A loop tryptophan, lying beside a set of strands that mix aromatic and charged side chains, was the landmark of the site addressed on a bacterial DUF3768 domain-containing protein. The binder was a 125-residue nanobody. All structures and binding outcomes described here were computed, and none was measured.

Target sequence: MDAIMNDVKVQRIALLNDAFRKSGFGVVLTCGVQSVHDLQVLLKAVREFNSFDENNDPYGERDFGRINWFGDKVFWKIDYYNRSMDAWEDPLSPNCQRVLTVMLADEY

Starting nanobody: EVQLVESGGGLVQPGGSLRLSCAASGFIFFIYRMSWVRQAPGKGLEWVATIDPLLLLKYYVDSVKGRFTISRDNAKKSLYLQMNSLRAEDTAVYYCARIRSHAPPHDAEGGVDHRGQGTLVTVSS

The two are predicted to dock like this:
């Protein structure tokens, strides 16, 4: 279970992250991901992703996931930016612009 | 287990340069925001610099802008701090820190979920 002091804030962040990911809006694909087998089915798998545990989501924010996809190791990650995309923004701020990036592990 | 191991500290004269390194292990390095924080003798922790994982945005405390450069090598799971034009007030133990994504980049304490043992930088004539 998560630390008491941040638990309520983290649960709110996780709900917003789930809603954002499931919407399919705001997705950025890195160069390598655009060449994977059956990209549209991969993006559906990202929207429907639910394989969170203590090893890959230790704080319960639901902002990162890993998918094995036809031999490719695919990562997705949600990040939080201001509207100008030049700095971090609080994920609970109404001014936060979430970005979900889908990438290959080999690109990083 | 998460490990952060700093190195590269030492004694240097004012105006000199040092390059700090931090070797990371036990977690997926490239998805985390990483910071340098420092603690001068008898003082609290002070945030120094932060680098974002993917867009590589860099943030610095005003007192080090133009003198320090944070960088990372995701393939080597390493974080760096190039420190130029060092001053006596830069004397401190420097810590490599892993930052939660929902914490502001300039947070020296509340957003830090793991911190190394530190490396001592002494700037003295």
């Amino acid at each position: 279970m998560d630390a008491i002091m941040n638990d309520v804030k983290v649960q709110r962040i996780a709900l917003l992250n789930d809603a954002f990911r499931k919407s399919g809006f705001g997705v950025v694909l890195t160069c390598g991901v655009q060449s994977v087998h059956d990209l549209q089915v991969l993006l559906k798998a990202v929207r429907e992703f639910n394989s969170f545990d203590e090893n890959n989501d230790p704080y319960g924010e639901r902002d990162f996931g890993r998918i094995n996809w036809f031999g490719d190791k695919v990562f997705w990650k949600i990040d939080y930016y201001n509207r100008s995309m030049d700095a971090w923004e609080d994920p609970l701020s109404p001014n936060c612009q979430r970005v979900l990036t889908v990438m290959l592990a080999d690109e990083y | 287990e998460v490990q952060l191991v700093e190195s590269g500290g030492g004694l240097v004269q004012p105006g000199g340069s040092l390059r700090l390194s931090c070797a990371a292990s036990g977690f997926i390095f490239f998805i985390y925001r990483m910071s340098w924080v420092r603690q001068a003798p008898g003082k609290g922790l002070e945030w120094v610099a932060t680098i974002d994982p993917l867009l590589l945005l860099k943030y610095y405390v005003d007192s080090v802008k133009g003198r320090f450069t944070i960088s990372r090598d995701n393939a080597k799971k390493s974080l760096y701090l190039q420190m130029n034009s060092l001053r006596a007030e830069d004397t401190a133990v420097y810590y490599c820190a892993r930052i939660r994504s929902h914490a502001p980049p300039h947070d020296a304490e509340g957003g830090v979920d793991h911190r190394g043992q530190g490396t001592l930088v002494t700037v003295s004539s």

Residues were numbered sequentially along each chain, without an antibody scheme. In the starting model, the tryptophan, target W88, met binder R33, P104 and P105. CDR1 lay against target F64, F75 and Y108, CDR2 around target Y81, and CDR3 along target Y59, E61 and D63. Each nanobody mutant was made from and compared with the reference, the best design up to that point, and its mutations were kept only where stated.

F30W/S101I altered F30 in CDR1, which rested on target F75, M103 and Y108, and S101 in CDR3, which hydrogen-bonded to target E61, D63 and W88. Should the binder carry both mutations, the model indicated, its affinity would fall. W30 traded target F75 for E107, and I101 lay against target F64 and K77 without the serine's hydrogen bonds. Their loss was a plausible cause, although the two mutations were not separated.

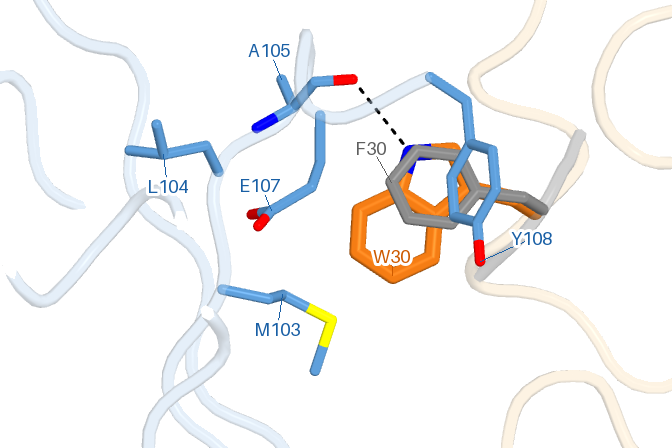
F30W near target M103, E107 and Y108, with the old binder laid onto the new pose, the old side chain gray, the new one orange and target residues blue. Here and below, any dashes link polar atoms that lie close in one sampled model; the text goes by what most predictions agree on, which may be fewer bonds.

L57D replaced a CDR2 leucine that covered target Y81, D86 and A87. When it came to this mutation, predicted binding got worse. The aspartate only grazed target Y81 and D86. A short, charged side chain probably covered this patch poorly and may have been repelled by target D86.

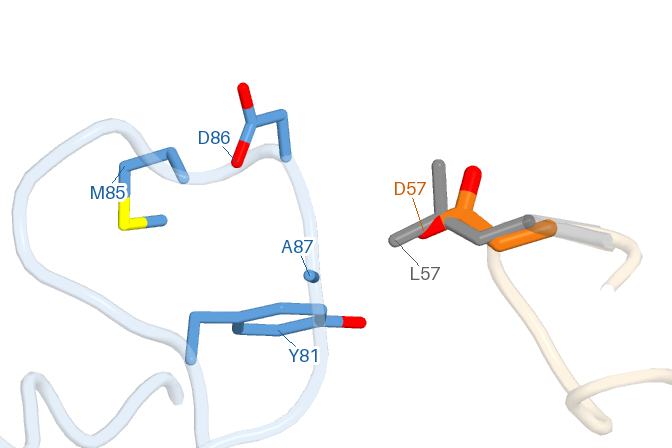
L57D beside target Y81, M85, D86 and A87.

L55P changed another CDR2 leucine in contact with target Y81. For this mutant, the interface was predicted to bind worse. Proline retained the contact, and the backbone of binder L54 gained a hydrogen bond to the same tyrosine. The contacts therefore did not explain the decline, which may have reflected proline's constraint on the loop.

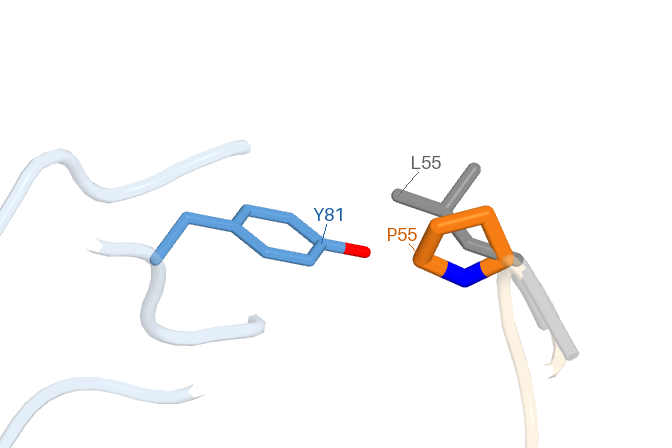
L55P beside target Y81.

I31Q/L57H replaced I31 in CDR1, which touched target F64 and K77, along with L57 over target Y81, D86 and A87. Against the reference, computed binding was a tie. Q31 kept target F64 and hydrogen-bonded to the backbone of target N56, while H57 kept target Y81 and D86 and bonded to the backbone of target M85. These polar contacts may have offset the lost packing.

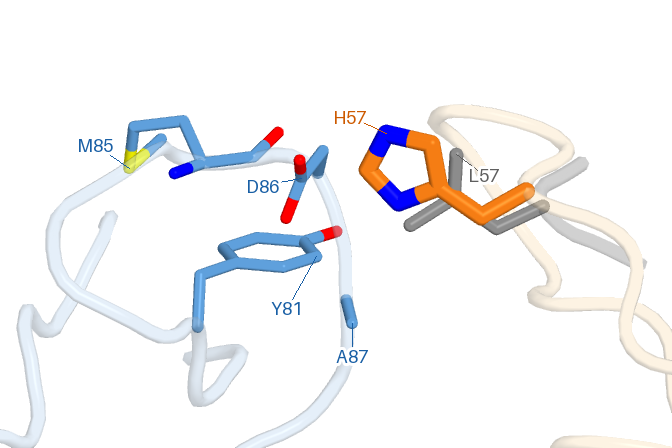
L57H beside target Y81, M85, D86 and A87.

L56G/L57I removed a CDR2 side chain with no lasting target contact and exchanged the leucine over target Y81, D86 and A87 for its isomer. By the model's estimate, the pair probably improved binding, and it became the reference. I57 touched the same residues and G56 remained uninvolved, leaving no explanation in the contacts. Glycine may have let the loop settle more comfortably.

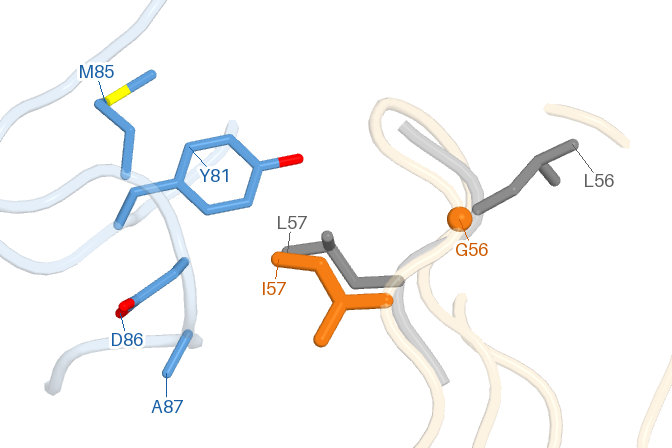
L56G/L57I near target Y81, M85, D86 and A87.

R98F/S101W placed aromatic rings in CDR3, where R98 had brushed target Y59 and S101 had hydrogen-bonded to target E61, D63 and W88. Under these mutations, the modelled interface became much weaker. F98 found no consistent partner, and W101 leaned on target Y59 with none of the serine's bonds. The indole was probably too large for that polar niche, though losing the arginine may also have mattered.

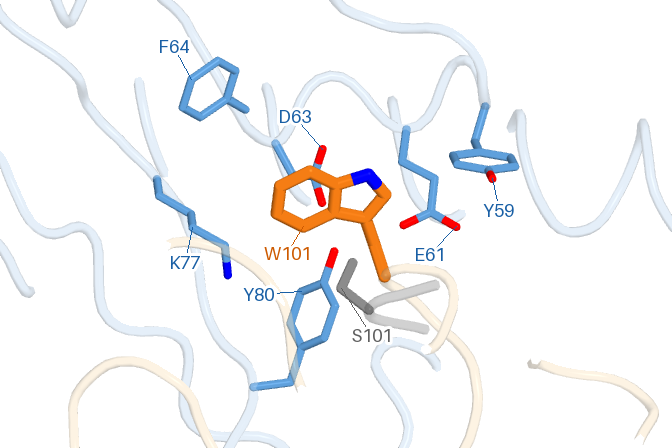
S101W among target Y59, E61, D63 and K77.

R100Y exchanged a CDR3 arginine lying against target Y59. Should the binder carry this tyrosine, its affinity was expected to hold steady. Y100 lay against the same ring, apparently an adequate substitute, although binder H102 lost its packing with target P91, as did binder D113 with target Y59.

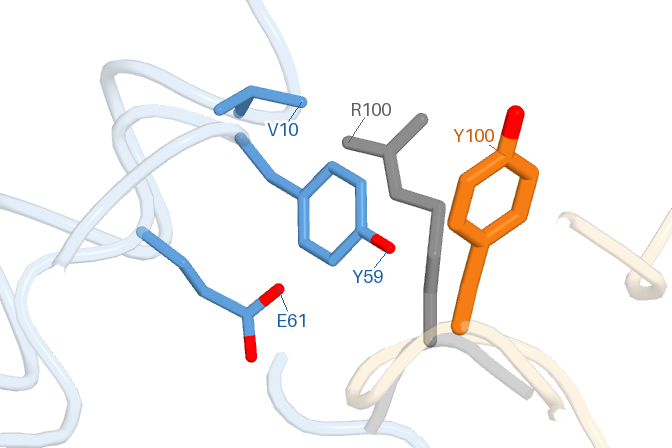
R100Y near target V10, Y59 and E61.

F30Y/D52W added a hydroxyl to the ring resting on target F75, M103 and Y108, and enlarged a CDR2 aspartate that had no stable target contact. When it came to this pair, predicted binding got much worse. Y30 left target F75 and hydrogen-bonded to the backbone of target L104, and W52 reached target W88. Binder I28 lost target F64 and binder Y59 lost target A87, suggesting that the added bulk displaced existing packing.

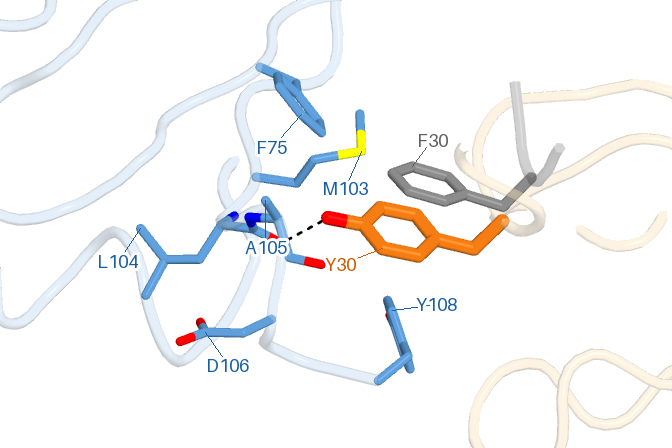
F30Y near target F75, M103, L104 and Y108.

P53H replaced a CDR2 proline that scarcely reached target D79. For this mutant, the interface was predicted to bind far better, and it became the reference. H53 lay against target D79 and hydrogen-bonded to it, while binder S101 switched a hydrogen bond from target E61 to K77. Giving the strand's carboxylate a partner at the interface was the likely source of the gain.

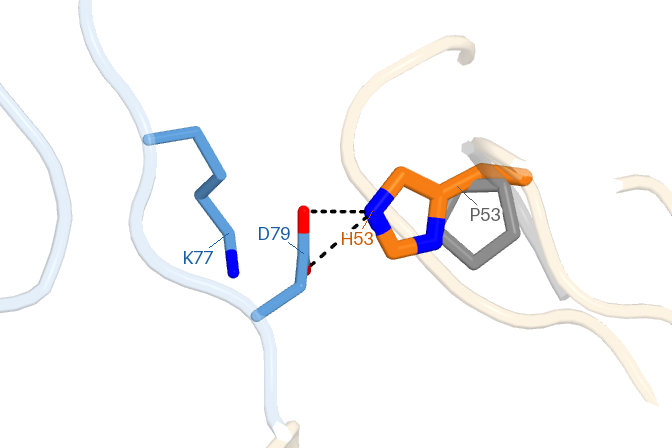
P53H beside target K77 and D79.

I57L/P104N restored leucine over target Y81, D86 and A87 and replaced a CDR3 proline resting on target W88. In computed binding, the advantage went to the reference. L57 lost target A87, N104 still touched target W88, and binder L54 gained target T101. A flexible, polar asparagine may have suited the indole less well than proline's rigid ring, but this pair alone could not show it.

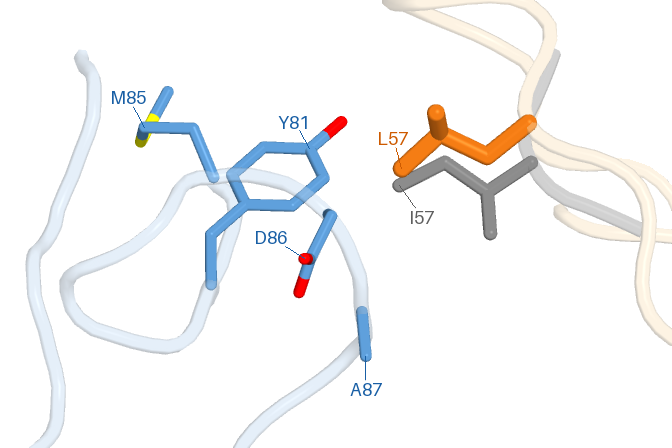
I57L beside target Y81, M85, D86 and A87.

F30T/P104R changed the phenylalanine on target F75, M103 and Y108 and the proline on target W88. According to the model, the combination probably impaired binding. T30 reached only target Y108, whereas R104 stayed on the tryptophan. Reduced hydrophobic coverage, a looser CDR3 or both could have been responsible.

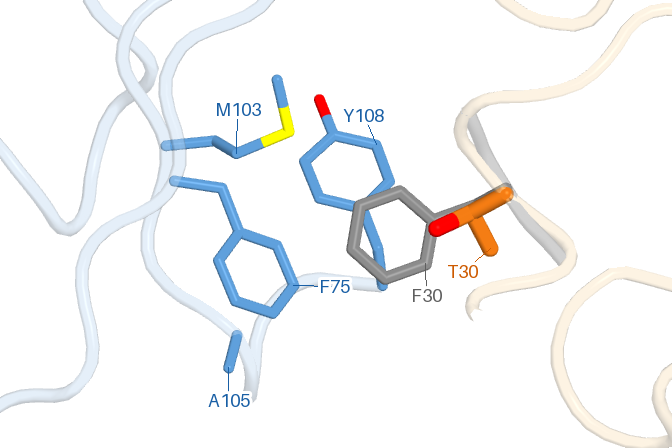
F30T near target F75, M103 and Y108.

I57L alone changed the isoleucine over target Y81, D86 and A87. Under this mutation, the modelled interface became neither stronger nor weaker. Leucine kept the same partners. The apparent equivalence of the isomers pointed to P104N as the liability in I57L/P104N and, less directly, to L56G as the useful part of L56G/L57I.

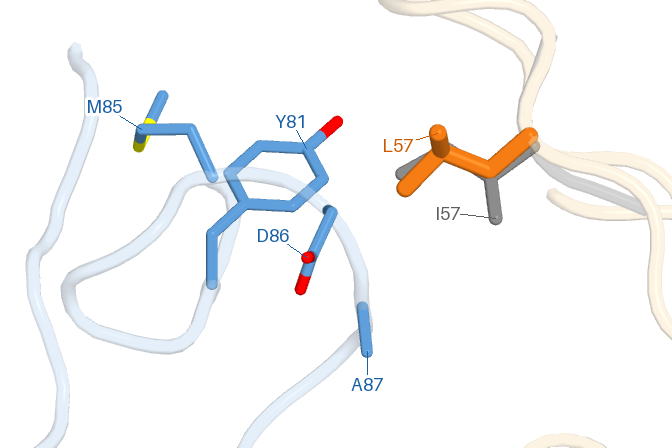
I57L with target Y81, M85, D86 and A87.

I31D introduced a carboxylate where isoleucine had touched target F64 and K77. Should the binder carry it, affinity was predicted to fall sharply. D31 kept both neighbors and added a backbone hydrogen bond to target K77, and binder L54 gained target V99, so the contacts did not account for the fall. The cost of stripping water from a charge beside target F64 probably outweighed any attraction to the lysine, consistent with the earlier tolerance of neutral glutamine.

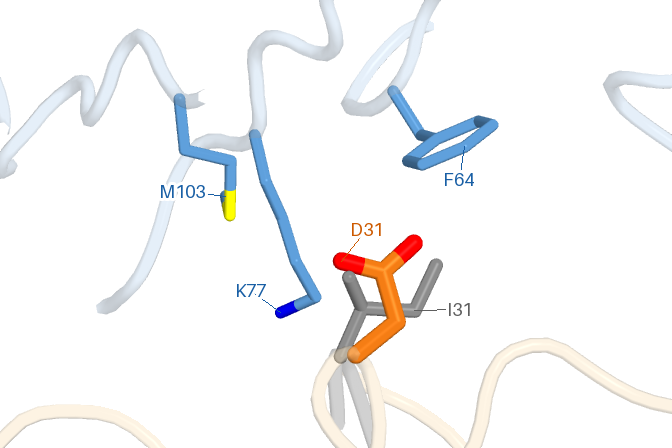
I31D near target F64, K77 and M103.

F30I/L54R altered the ring on target F75, M103 and Y108 and a CDR2 leucine that by then rested on target Y81. When it came to this mutant, predicted binding stayed where it was. I30 retained only target Y108, while R54 stretched across target Y81 and V99 and hydrogen-bonded to target T101. A gain at one position may have masked a loss at the other.

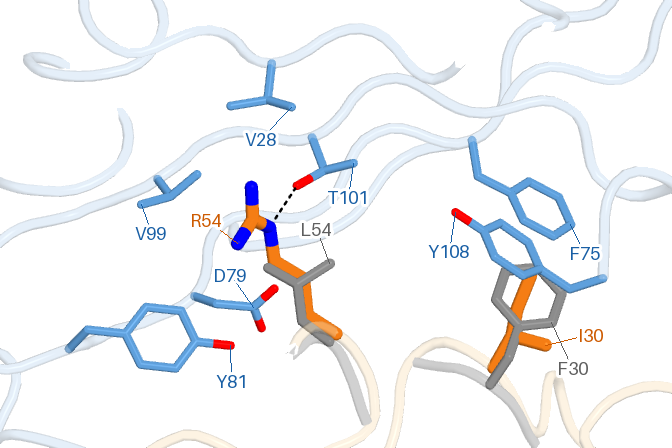
F30I/L54R among target F75, Y81, V99, T101 and Y108.

I99L/H102I changed two CDR3 residues: I99 had no persistent target contact, and H102 sat among target I13, E61 and P91, hydrogen-bonding to the glutamate. For this mutant, the interface was predicted to bind better, and both mutations entered the reference. L99 still had no steady partner, I102 kept the packing without the hydrogen bond, and binder R100 formed a salt bridge with target E61. Isoleucine plausibly suited the nonpolar target I13 and P91 while freeing the glutamate for the arginine, though a contribution from L99 was not excluded.

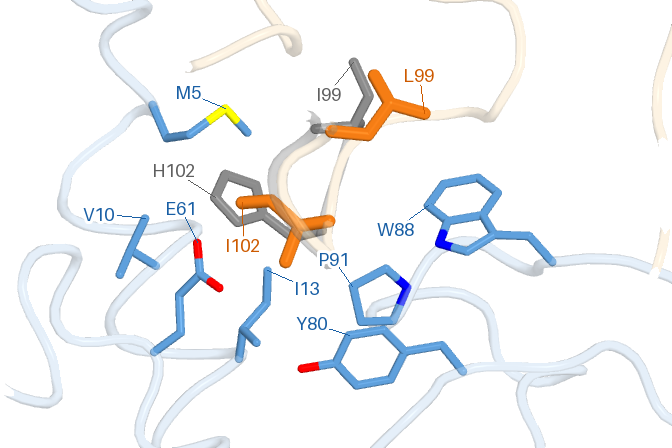
I99L/H102I near target I13, E61, W88 and P91.

L55Y/S101K replaced the leucine on target Y81 and M85 and the serine hydrogen-bonded to target D63, K77 and W88. In computed binding, the reference held a large advantage. Y55 kept the leucine's partners, and binder H53 gained a hydrogen bond to target K77. K101 formed a salt bridge with target D63 but lacked the serine's bonds. As in the other paired mutations at position 101, a larger residue seemed unable to reproduce that compact network.

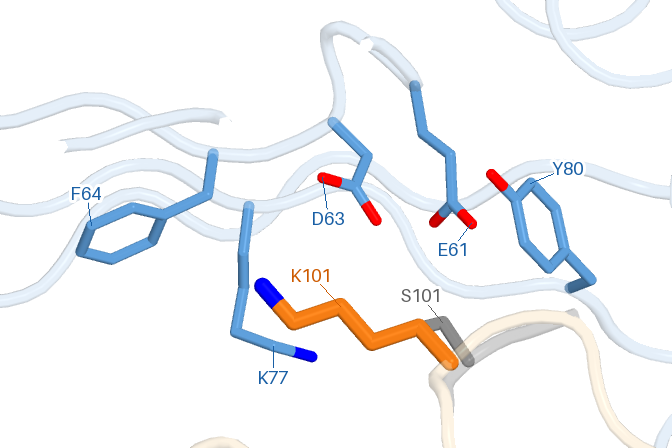
S101K among target E61, D63, F64 and K77.

H106G removed a CDR3 side chain that had no regular partner on the target. The model suggested that it probably made no difference to binding. Glycine had no such partner either, as expected of a position outside the interface.

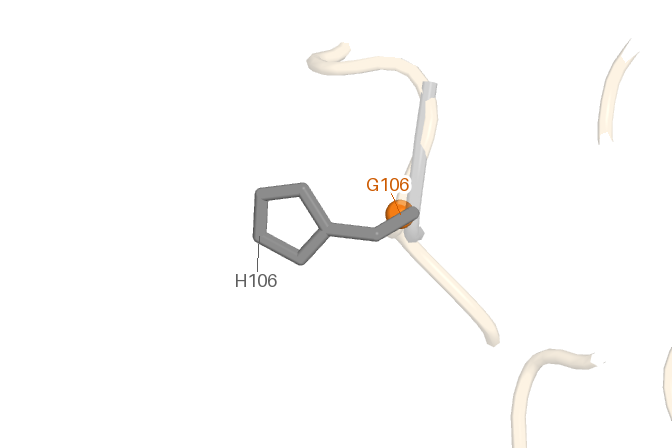
H106G, with no target residue close enough to be drawn.

I57L/I102H reverted the isoleucine on target Y81 and D86 and the isoleucine among target I13, E61 and P91. Under these mutations, the modelled interface became weaker. L57 added target A87, and H102 regained its hydrogen bond to target E61. Because I57L alone had been neutral in an earlier reference, histidine at the partly nonpolar site was the likelier cause.

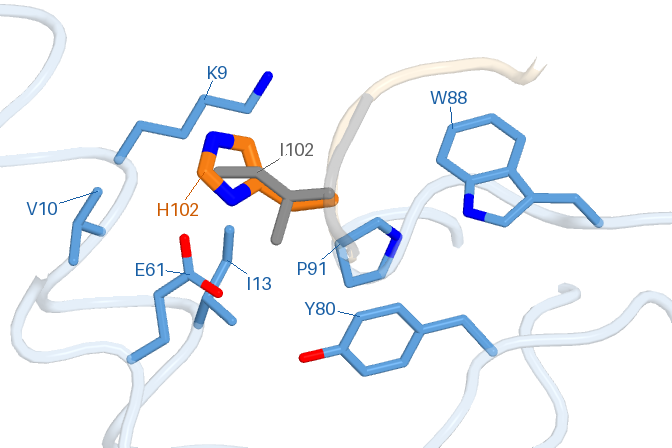
I102H near target K9, I13, E61 and P91.

I31V/I102H shortened the side chain on target F64 and K77 and replaced the isoleucine among target I13, E61 and P91. Should the binder carry both, its affinity was expected to fall. Both positions kept their neighbors, H102 again bonded to target E61, and binder I57 gained target A87. The decline shared by both I102H mutants supported a preference for isoleucine at 102, although valine's effect remained unresolved.

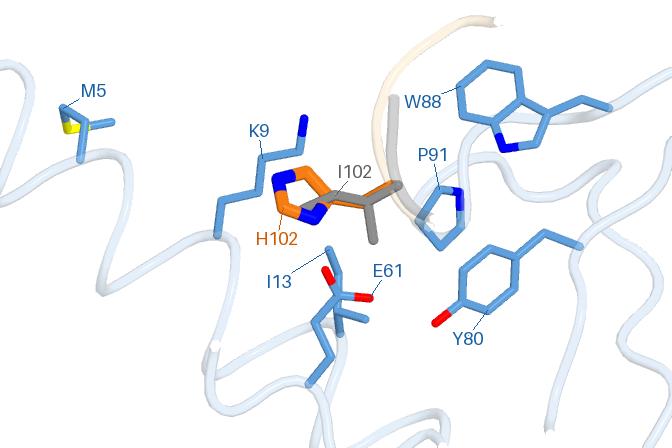
I102H with target M5, I13, E61 and P91.

The best design overall was P53H/L56G/L57I/I99L/H102I. It was predicted to bind far better than the starting nanobody, and its interface was modelled with confidence.

Final nanobody: EVQLVESGGGLVQPGGSLRLSCAASGFIFFIYRMSWVRQAPGKGLEWVATIDHLLGIKYYVDSVKGRFTISRDNAKKSLYLQMNSLRAEDTAVYYCARLRSIAPPHDAEGGVDHRGQGTLVTVSS

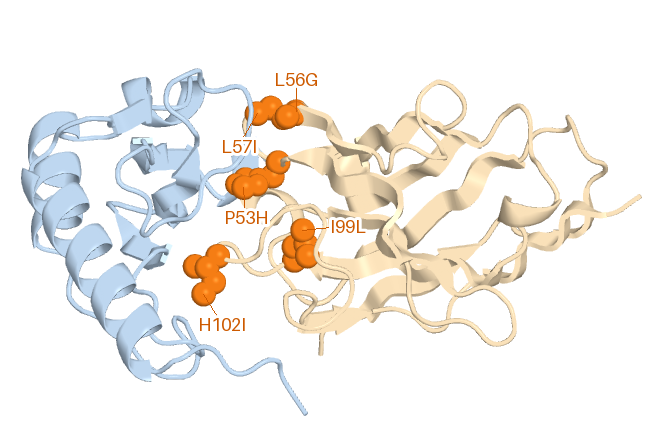
The whole final complex, with the target pale blue, the binder pale orange and the side chains that differ from the start as orange spheres.

The predictions favored a binder that covered the target's hydrophobic surfaces and gave its charged residues well-fitting partners. The clearest gain came from histidine at 53, hydrogen-bonded to target D79. A small serine at 101 linked target D63, K77 and W88, and isoleucine at 102 lay on target I13 and P91 while binder R100 paired with target E61. Around these, the preferred packing came from phenylalanine at 30 on target F75, M103 and Y108, isoleucine at 31 on target F64, leucine at 55 and either leucine or isoleucine at 57 on target Y81, and proline at 104 on target W88. Glycine at 56 possibly helped indirectly.

The predictions disfavored aspartate at 31 or 57 and proline at 55. On the weaker evidence of paired mutations, they also disfavored larger residues at 101, added bulk at 30 or 52, and loss of the proline at 104. A new hydrogen bond or salt bridge was not enough to improve modelled binding when it came at the expense of existing packing or the serine's network.